Side-chain substitutions in a minibinder against a bacterial BON domain

The target was a bacterial BON domain-containing protein, of which this sequence may be a single domain: IRIGSNISMSTKTHYSWLTSKVKTQLLTTDNISSNNIKVITENGEVFLMGLVTDAEANTAVDVARNVSGVERVIKVFEYL

Its site was mostly a face of β-sheet, with a helix alongside. The starting design was a 71-residue minibinder: SPEENFIKILKEGRKLYEKEFGKVDDISVKIRKIILDGKPYYKLTFEDNGELEVIVPAKLISEEYLDSIFN

Predicted structure:
């Protein structure tokens, strides 16, 4: 598998905007410690990562996939 | 950056998964450090209905970055 830093300027612009939308929705969602979830986006893909409970993971995924502009969710969790 | 490198690996693994199993709305990834012939690797397991394992040399993923995410 190849590694690169090949993120286009257009991609980085969309990344920042969509990331903010997802983080905002998580912050306004009850029963999630959003500080324990790292959010990264690229081209409509949302990466949710961190150490969480099963319930928090399920809720976070549901919230993120319902944000406009999110096409896919990639979850990289370890569970409490 | 360590973050960009990790995300690139995740994106490539998702693409490989979808090539084998078709497009998915979301996907779960588990990461485990393994030793093969005395050398360290990370095994990334991509899973929805099917499962794909991607094994990469450990030097390609920052251990410090992973610790920052999970610890």

On the target, Ile40, Phe47, Met49, Ile74 and Val76 formed a hydrophobic patch bordered by charged residues. The binder laid two helices against this face and paired its first strand with the target's strand at Val73 and Lys75.

All structures and binding outcomes were computed, and none was measured at the bench. Each step was compared with the parent, the best design up to then, and substitutions were carried forward only when predicted to improve on it. Substitutions always refer to the binder.

Step 1 was p.Ile7Trp. Taken alone, this variant was predicted to bind far less tightly than the parent. Ile7, in the binder's first helix, had rested against the target's Ile40 and Phe47, whereas the variant could not be placed reliably. The indole was probably too bulky for that space.

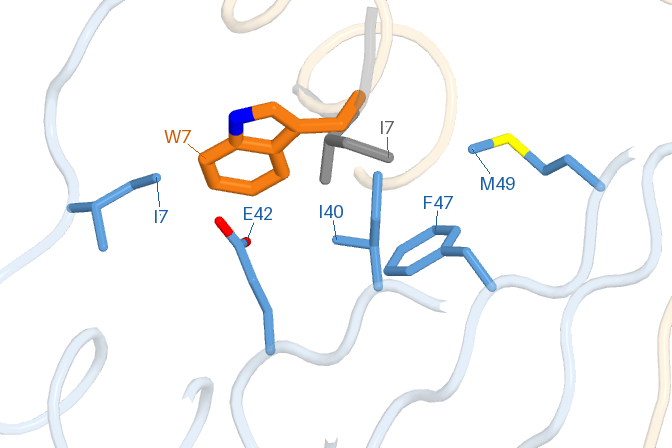
Overlaid on the parent's pose, p.Ile7Trp is shown with the old side chain gray, the new one orange and target residues, including Ile40, Phe47 and Met49, blue. Here and below, any dashes link polar atoms that lie close in one sampled model; the text follows the consensus of the predictions, so the two can differ.

Step 2 was p.Ile7Gly. In silico, affinity declined sharply relative to the parent, and no dependable binding mode emerged. Glycine left nothing to cover the target's Ile40 and Phe47, and may also have loosened the helix.

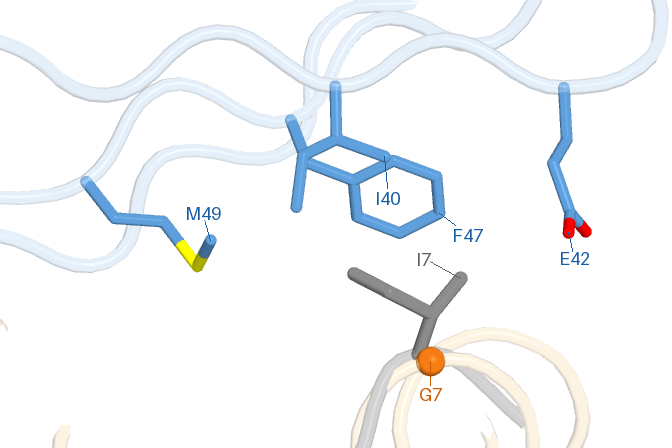
The p.Ile7Gly variant is overlaid on the parent's pose beside target Ile40 and Phe47.

Step 3 was p.Ile7Glu/p.Leu16Ile. In predicted binding, the parent held a large advantage. The variant's position on the target was uncertain. Leu16, further along the first helix, had made no lasting contact, so a carboxylate facing the target's hydrophobic Ile40 and Phe47 was the likelier cause, though neither substitution was tried separately.

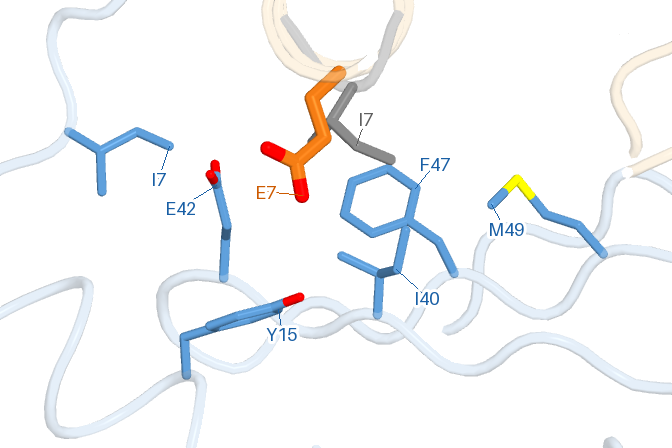
The p.Ile7Glu substitution is overlaid on the parent's pose near target Ile40, Glu42 and Phe47.

Step 4 was p.Ile69Met. The variant was expected to bind much more weakly than the parent. Ile69, in the second helix, had touched the target's Met49, and methionine reached both Met49 and Lys38. However, binder Glu3 lost its salt bridge to Lys38 and its contact with Ile40, and binder Tyr65 also parted from Lys38. The longer side chain may have disturbed its neighbours.

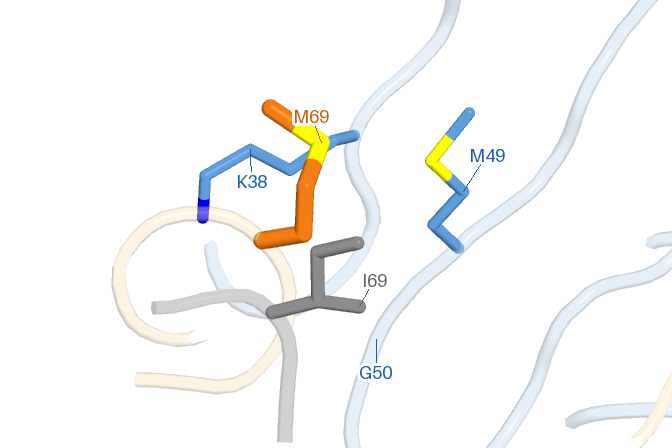
The p.Ile69Met substitution appears with target Lys38, Met49 and Gly50.

Step 5 was p.Asp26Tyr/p.Ile69Met. Computed affinity fell far below the parent's. In the binder's first strand, Asp26 had bridged to target Arg65 and touched Val73. Tyrosine lay against Val61 and Val73, while binder Asp25 took up the bridge. Met69 touched target Met49, and binder Tyr65 again lost Lys38. Since p.Ile69Met had fared badly alone, the tyrosine could not be judged.

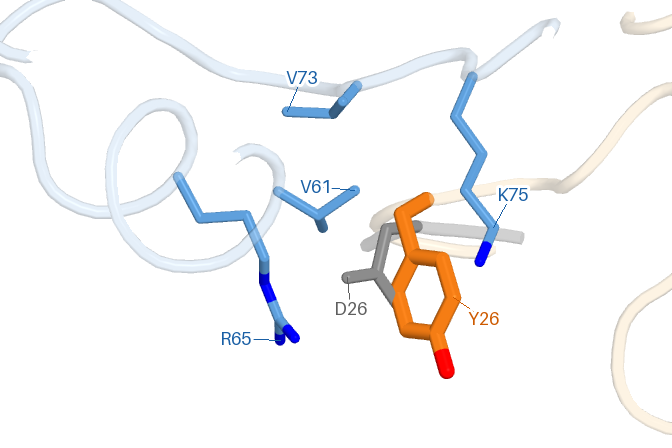
The p.Asp26Tyr substitution appears with target Val61, Arg65, Val73 and Lys75.

Step 6 was p.Ile7Val. Against the parent, predicted binding was about a tie, so the substitution was not kept. Valine preserved the contacts with target Ile40 and Phe47. One carbon shorter but still β-branched and hydrophobic, it apparently filled the space well enough.

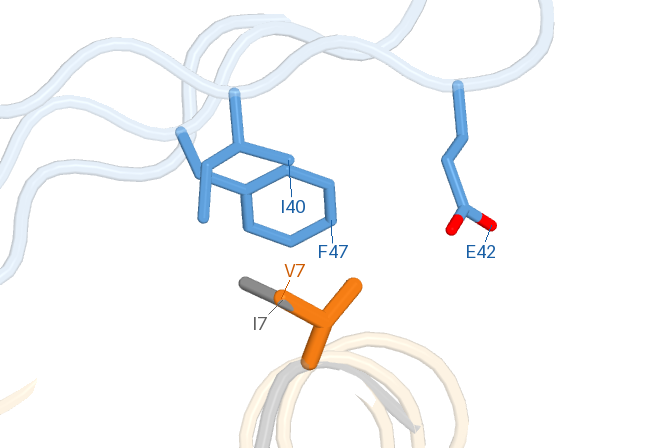
The p.Ile7Val substitution appears with target Ile40, Glu42 and Phe47, the parent overlaid on the new pose.

Step 7 was p.Lys8Arg/p.Arg14Tyr, both in the first helix. The variant was modelled as binding about as tightly as the parent. Position 8 had no persistent contact either way. Arg14 had bridged to target Glu45 and touched Ile74 and the like-charged Arg72. Tyrosine hydrogen-bonded to Glu45 and leaned on it, Phe47 and Ile74. Binder Lys11 and Ser28 lost packing with target Glu42 and Lys75, respectively. Aromatic contact and relief from repulsion may have offset the losses.

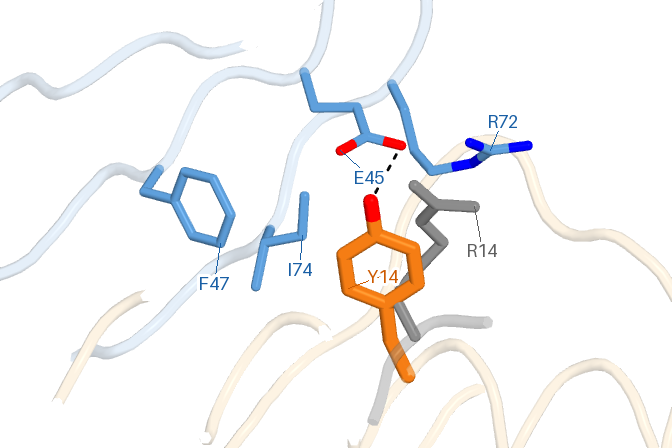
The p.Arg14Tyr substitution appears with target Glu45, Phe47, Arg72 and Ile74.

Step 8 was p.Ile7Ala. In silico, affinity dropped steeply from the parent's, with no trustworthy placement. Alanine favors helices, so this suggested that the missing bulk against target Ile40 and Phe47 was the problem, and probably had been with glycine too.

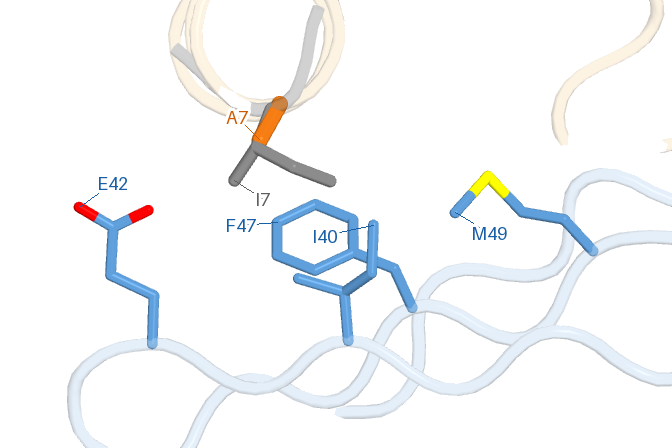
The p.Ile7Ala substitution appears with target Ile40, Phe47 and Met49.

Step 9 was p.Leu10Lys/p.Glu18Thr. The predicted advantage went heavily to the parent, and the variant found no reliable binding mode. In the first helix, Leu10 had covered target Phe47 and Val76, and Glu18 had bridged to Arg72. Burying a charge or giving up the bridge could each have been costly, and the two effects were not separated.

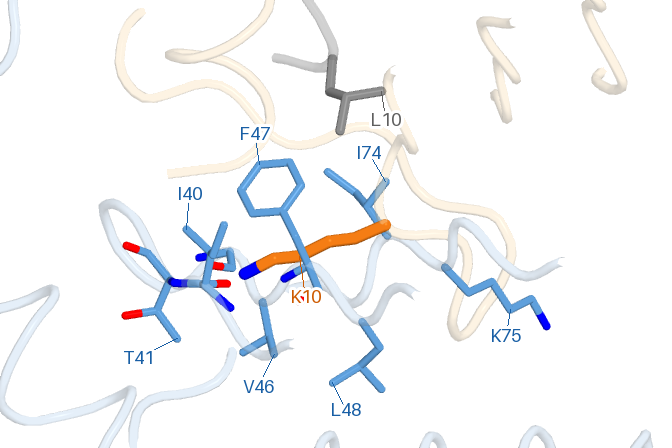
The p.Leu10Lys substitution is overlaid on the parent's pose near target Ile40, Phe47 and Ile74.

Step 10 was p.Ile7Val/p.Leu10Ile. The variant was expected to bind less tightly than the parent. Both residues still touched target Phe47, but position 7 lost Ile40 and position 10 lost Val76. Binder Lys11 also left Phe47, while Asp26 gained a hydrogen bond to the backbone of target Val73. Because valine alone had been tolerated, the cost probably came from isoleucine's different branching, alone or combined with the shorter valine.

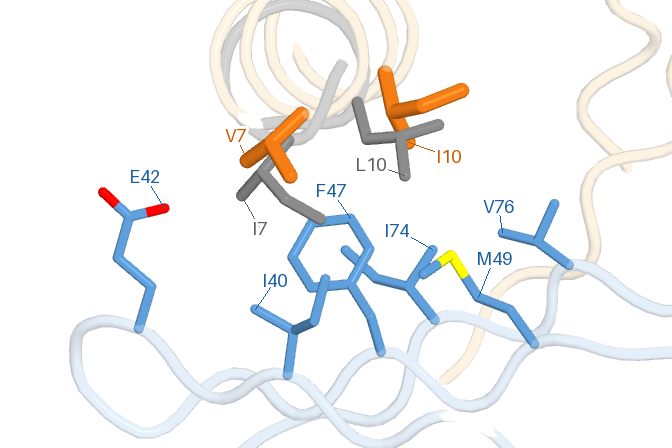
The p.Ile7Val/p.Leu10Ile pair appears with target Ile40, Phe47 and Val76.

Step 11 was p.Asn5Gln/p.Val24Pro. Computed affinity was on par with the parent's. Position 5, in the first helix, stayed clear of the target, and loop position 24 only grazed target Arg72 before and after. Binder Asp25 gained packing and a salt bridge with target Arg65, and Asp26 a bridge to Lys75, but these exposed pairings seemed to add little.

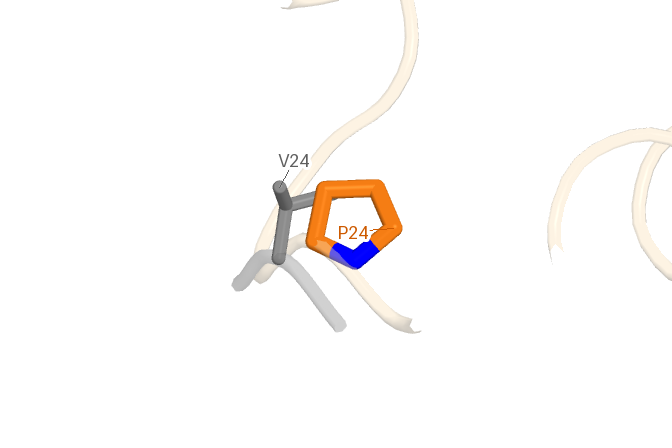
The p.Val24Pro substitution is shown with no target residue near enough to draw.

Step 12 was p.Ile7Met. In predicted binding, the parent came out ahead. Methionine kept the contacts with target Ile40 and Phe47. Elsewhere, binder Asp25 gained a bridge to Arg65 and Ser28 lost touch with Lys75. Hydrophobicity alone was apparently insufficient, and a flexible, unbranched chain may have fitted less snugly than isoleucine or valine.

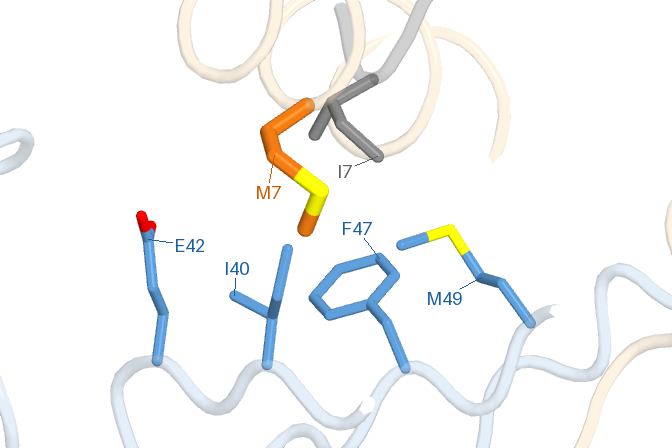
The p.Ile7Met substitution appears with target Ile40, Phe47 and Met49.

Step 13 was p.Ile27Met. The variant was predicted to bind far more weakly than the parent. This first-strand position retained its backbone hydrogen bonds to target Val73 and Lys75 and its contact with Ile74. However, binder Lys11 lost packing with target Glu42, and Ile31 with Val76. Isoleucine's β-branch suits strands and may have kept the surrounding interface aligned.

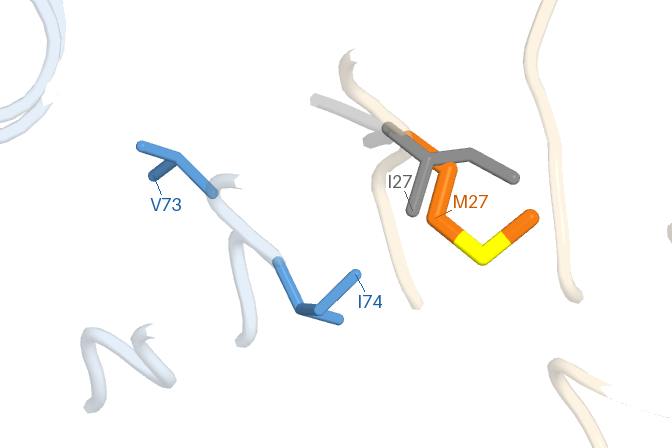
The p.Ile27Met substitution appears with target Val73 and Ile74.

Step 14 was p.Glu20Lys/p.Glu47Lys. In silico, affinity improved over the parent, and the variant became the new parent. Neither position 20, in the first helix, nor 47, in the second strand, made lasting contact before or after, so the contacts did not explain the gain. The charge reversals might have acted through overall electrostatics or the binder's own fold, and neither could be credited individually.

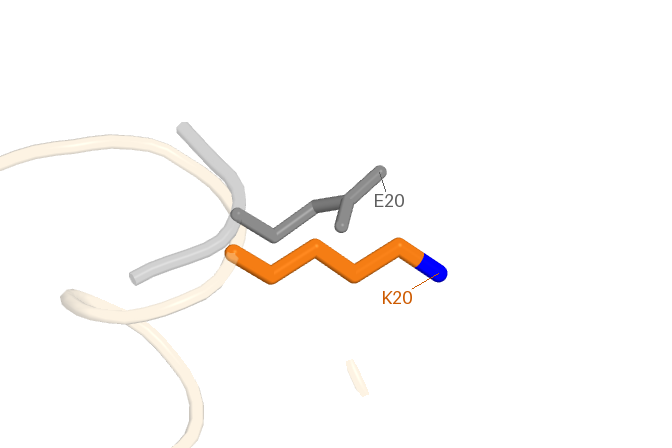
The p.Glu20Lys substitution is shown with no target residue within drawing range.

Step 15 was p.Val29Trp. Predicted binding strongly favored the parent. Val29, in the first strand, had hydrogen-bonded through its backbone to target Lys75 and sat against Val76. The variant could not be positioned with confidence, plausibly because the large ring crowded the paired strands.

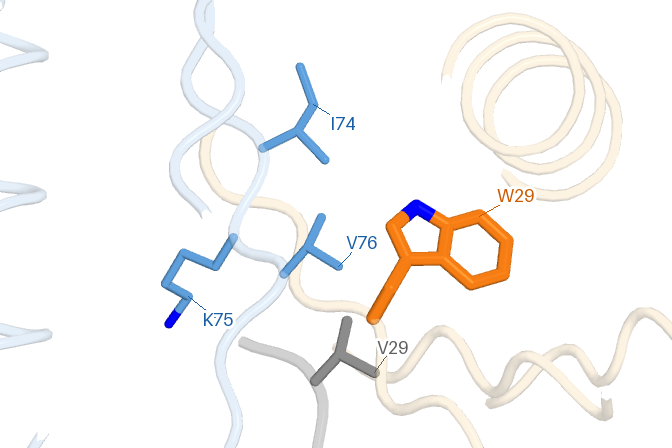
The p.Val29Trp substitution appears with target Ile74, Lys75 and Val76.

Step 16 was p.Glu4Ser/p.Ile55Val. The variant was expected to bind about as well as the parent. Position 4, early in the first helix, had no consistent contact as either residue. Shortening Ile55, in the third strand, removed only a faint brush with target Ile1, which seemed dispensable.

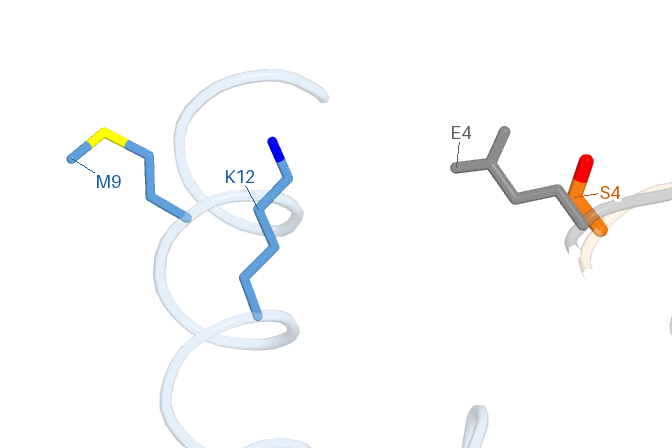
The p.Glu4Ser substitution appears with target Met9 and Lys12.

Step 17 was p.Glu4Asp. Computed affinity roughly matched the parent's. The shorter acid also formed no stable contact, consistent with a position that contributed little to the interface.

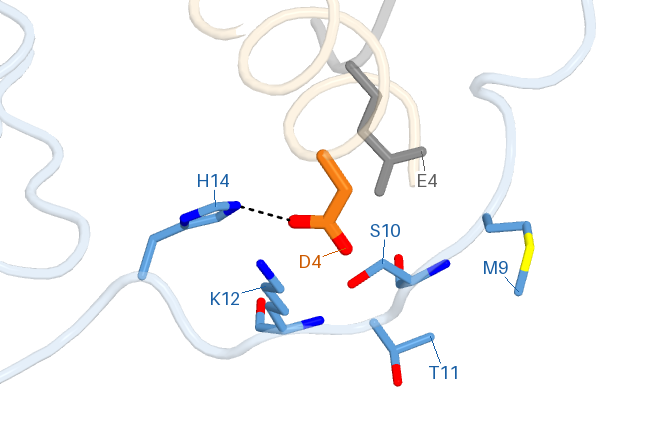
The p.Glu4Asp substitution appears near target Met9, Lys12 and His14.

Step 18 was p.Asp26Val. In predicted binding, the advantage went to the variant, which became the parent. Aspartate's salt bridge with target Arg65 gave way to valine nestling against Val61, Arg65 and Lys75. Valine favors strands and could meet the aliphatic stems of those basic residues, while binder Asp25 paired with Arg65. This packing was apparently worth more than the charge at position 26.

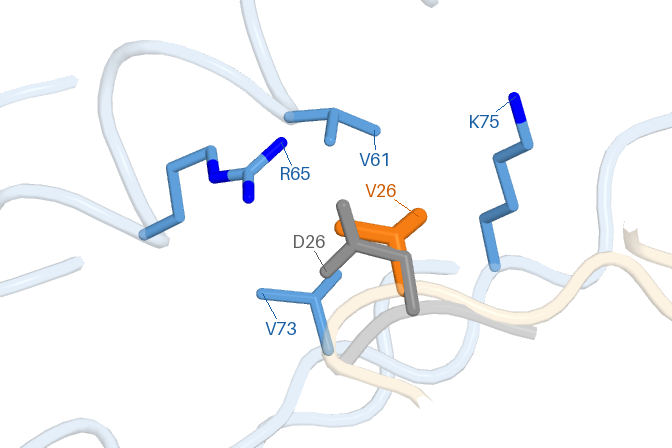
The p.Asp26Val substitution appears with target Val61, Arg65, Val73 and Lys75.

Step 19 was p.Ile27Trp. The variant was modelled as binding much less tightly than the parent. The backbone bonds to target Val73 and Lys75 and the contact with Ile74 survived. However, binder Leu10 lost target Val76, Lys11 lost Phe47, and Asp25 lost its bridge to Arg65. As with methionine, a longer side chain without a β-branch seemed to unsettle contacts elsewhere.

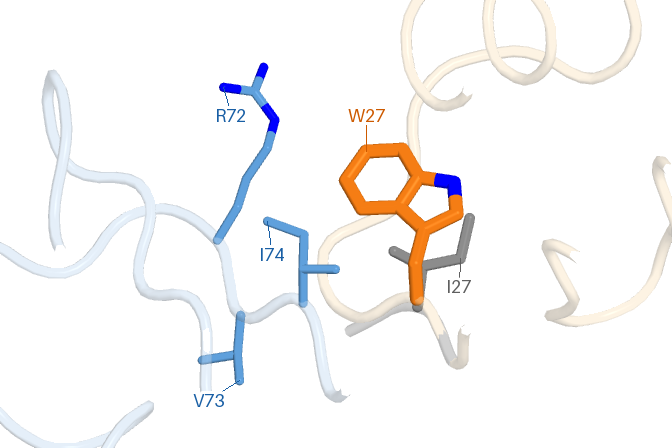
The p.Ile27Trp substitution appears with target Arg72, Val73 and Ile74.

The best design overall carried p.Glu20Lys/p.Asp26Val/p.Glu47Lys. Its interface was modelled with confidence, and it was predicted to bind far better than the starting design.

Its sequence was: SPEENFIKILKEGRKLYEKKFGKVDVISVKIRKIILDGKPYYKLTFKDNGELEVIVPAKLISEEYLDSIFN

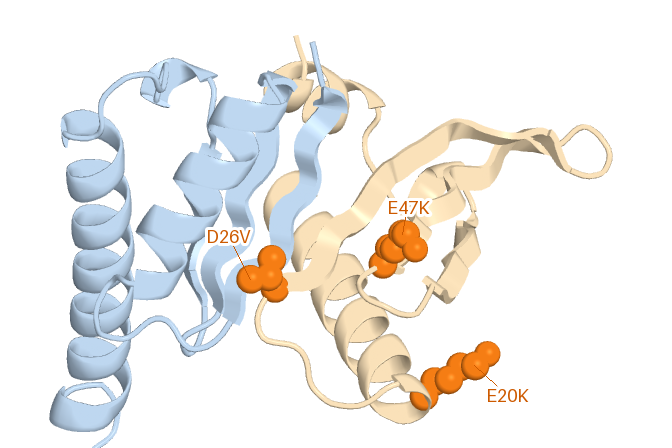
The final complex is shown with the target pale blue, the binder pale orange and side chains differing from the start as orange spheres.

The predictions favored a closely fitted aliphatic surface over the target's hydrophobic patch. Binder position 7 needed isoleucine or valine against Ile40 and Phe47, while Leu10 covered Phe47 and Val76. Along the paired strand, they favored β-branched residues: Val26 against target Val61, Arg65 and Lys75, Ile27 against Ile74, and Val29 against Val76. Isoleucine was preferred to methionine at 69, beside target Met49. Binder Phe6 and Phe70 also lined the interface but were never varied.

At the rim, the best model paired binder Glu3, Lys11, Arg14, Glu18 and Asp25 with target Lys38, Glu42, Glu45, Arg72 and Arg65, respectively. Tyrosine at 14 appeared tolerable, and the lysines at 20 and 47 were favored as a pair, for reasons that remained unclear. The predictions argued against tryptophan at 7, 27 or 29, methionine at 7, 27 or 69, and glycine or alanine at 7. More tentatively, they argued against isoleucine at 10 and against charges at 7 or 10, facing the hydrophobic patch.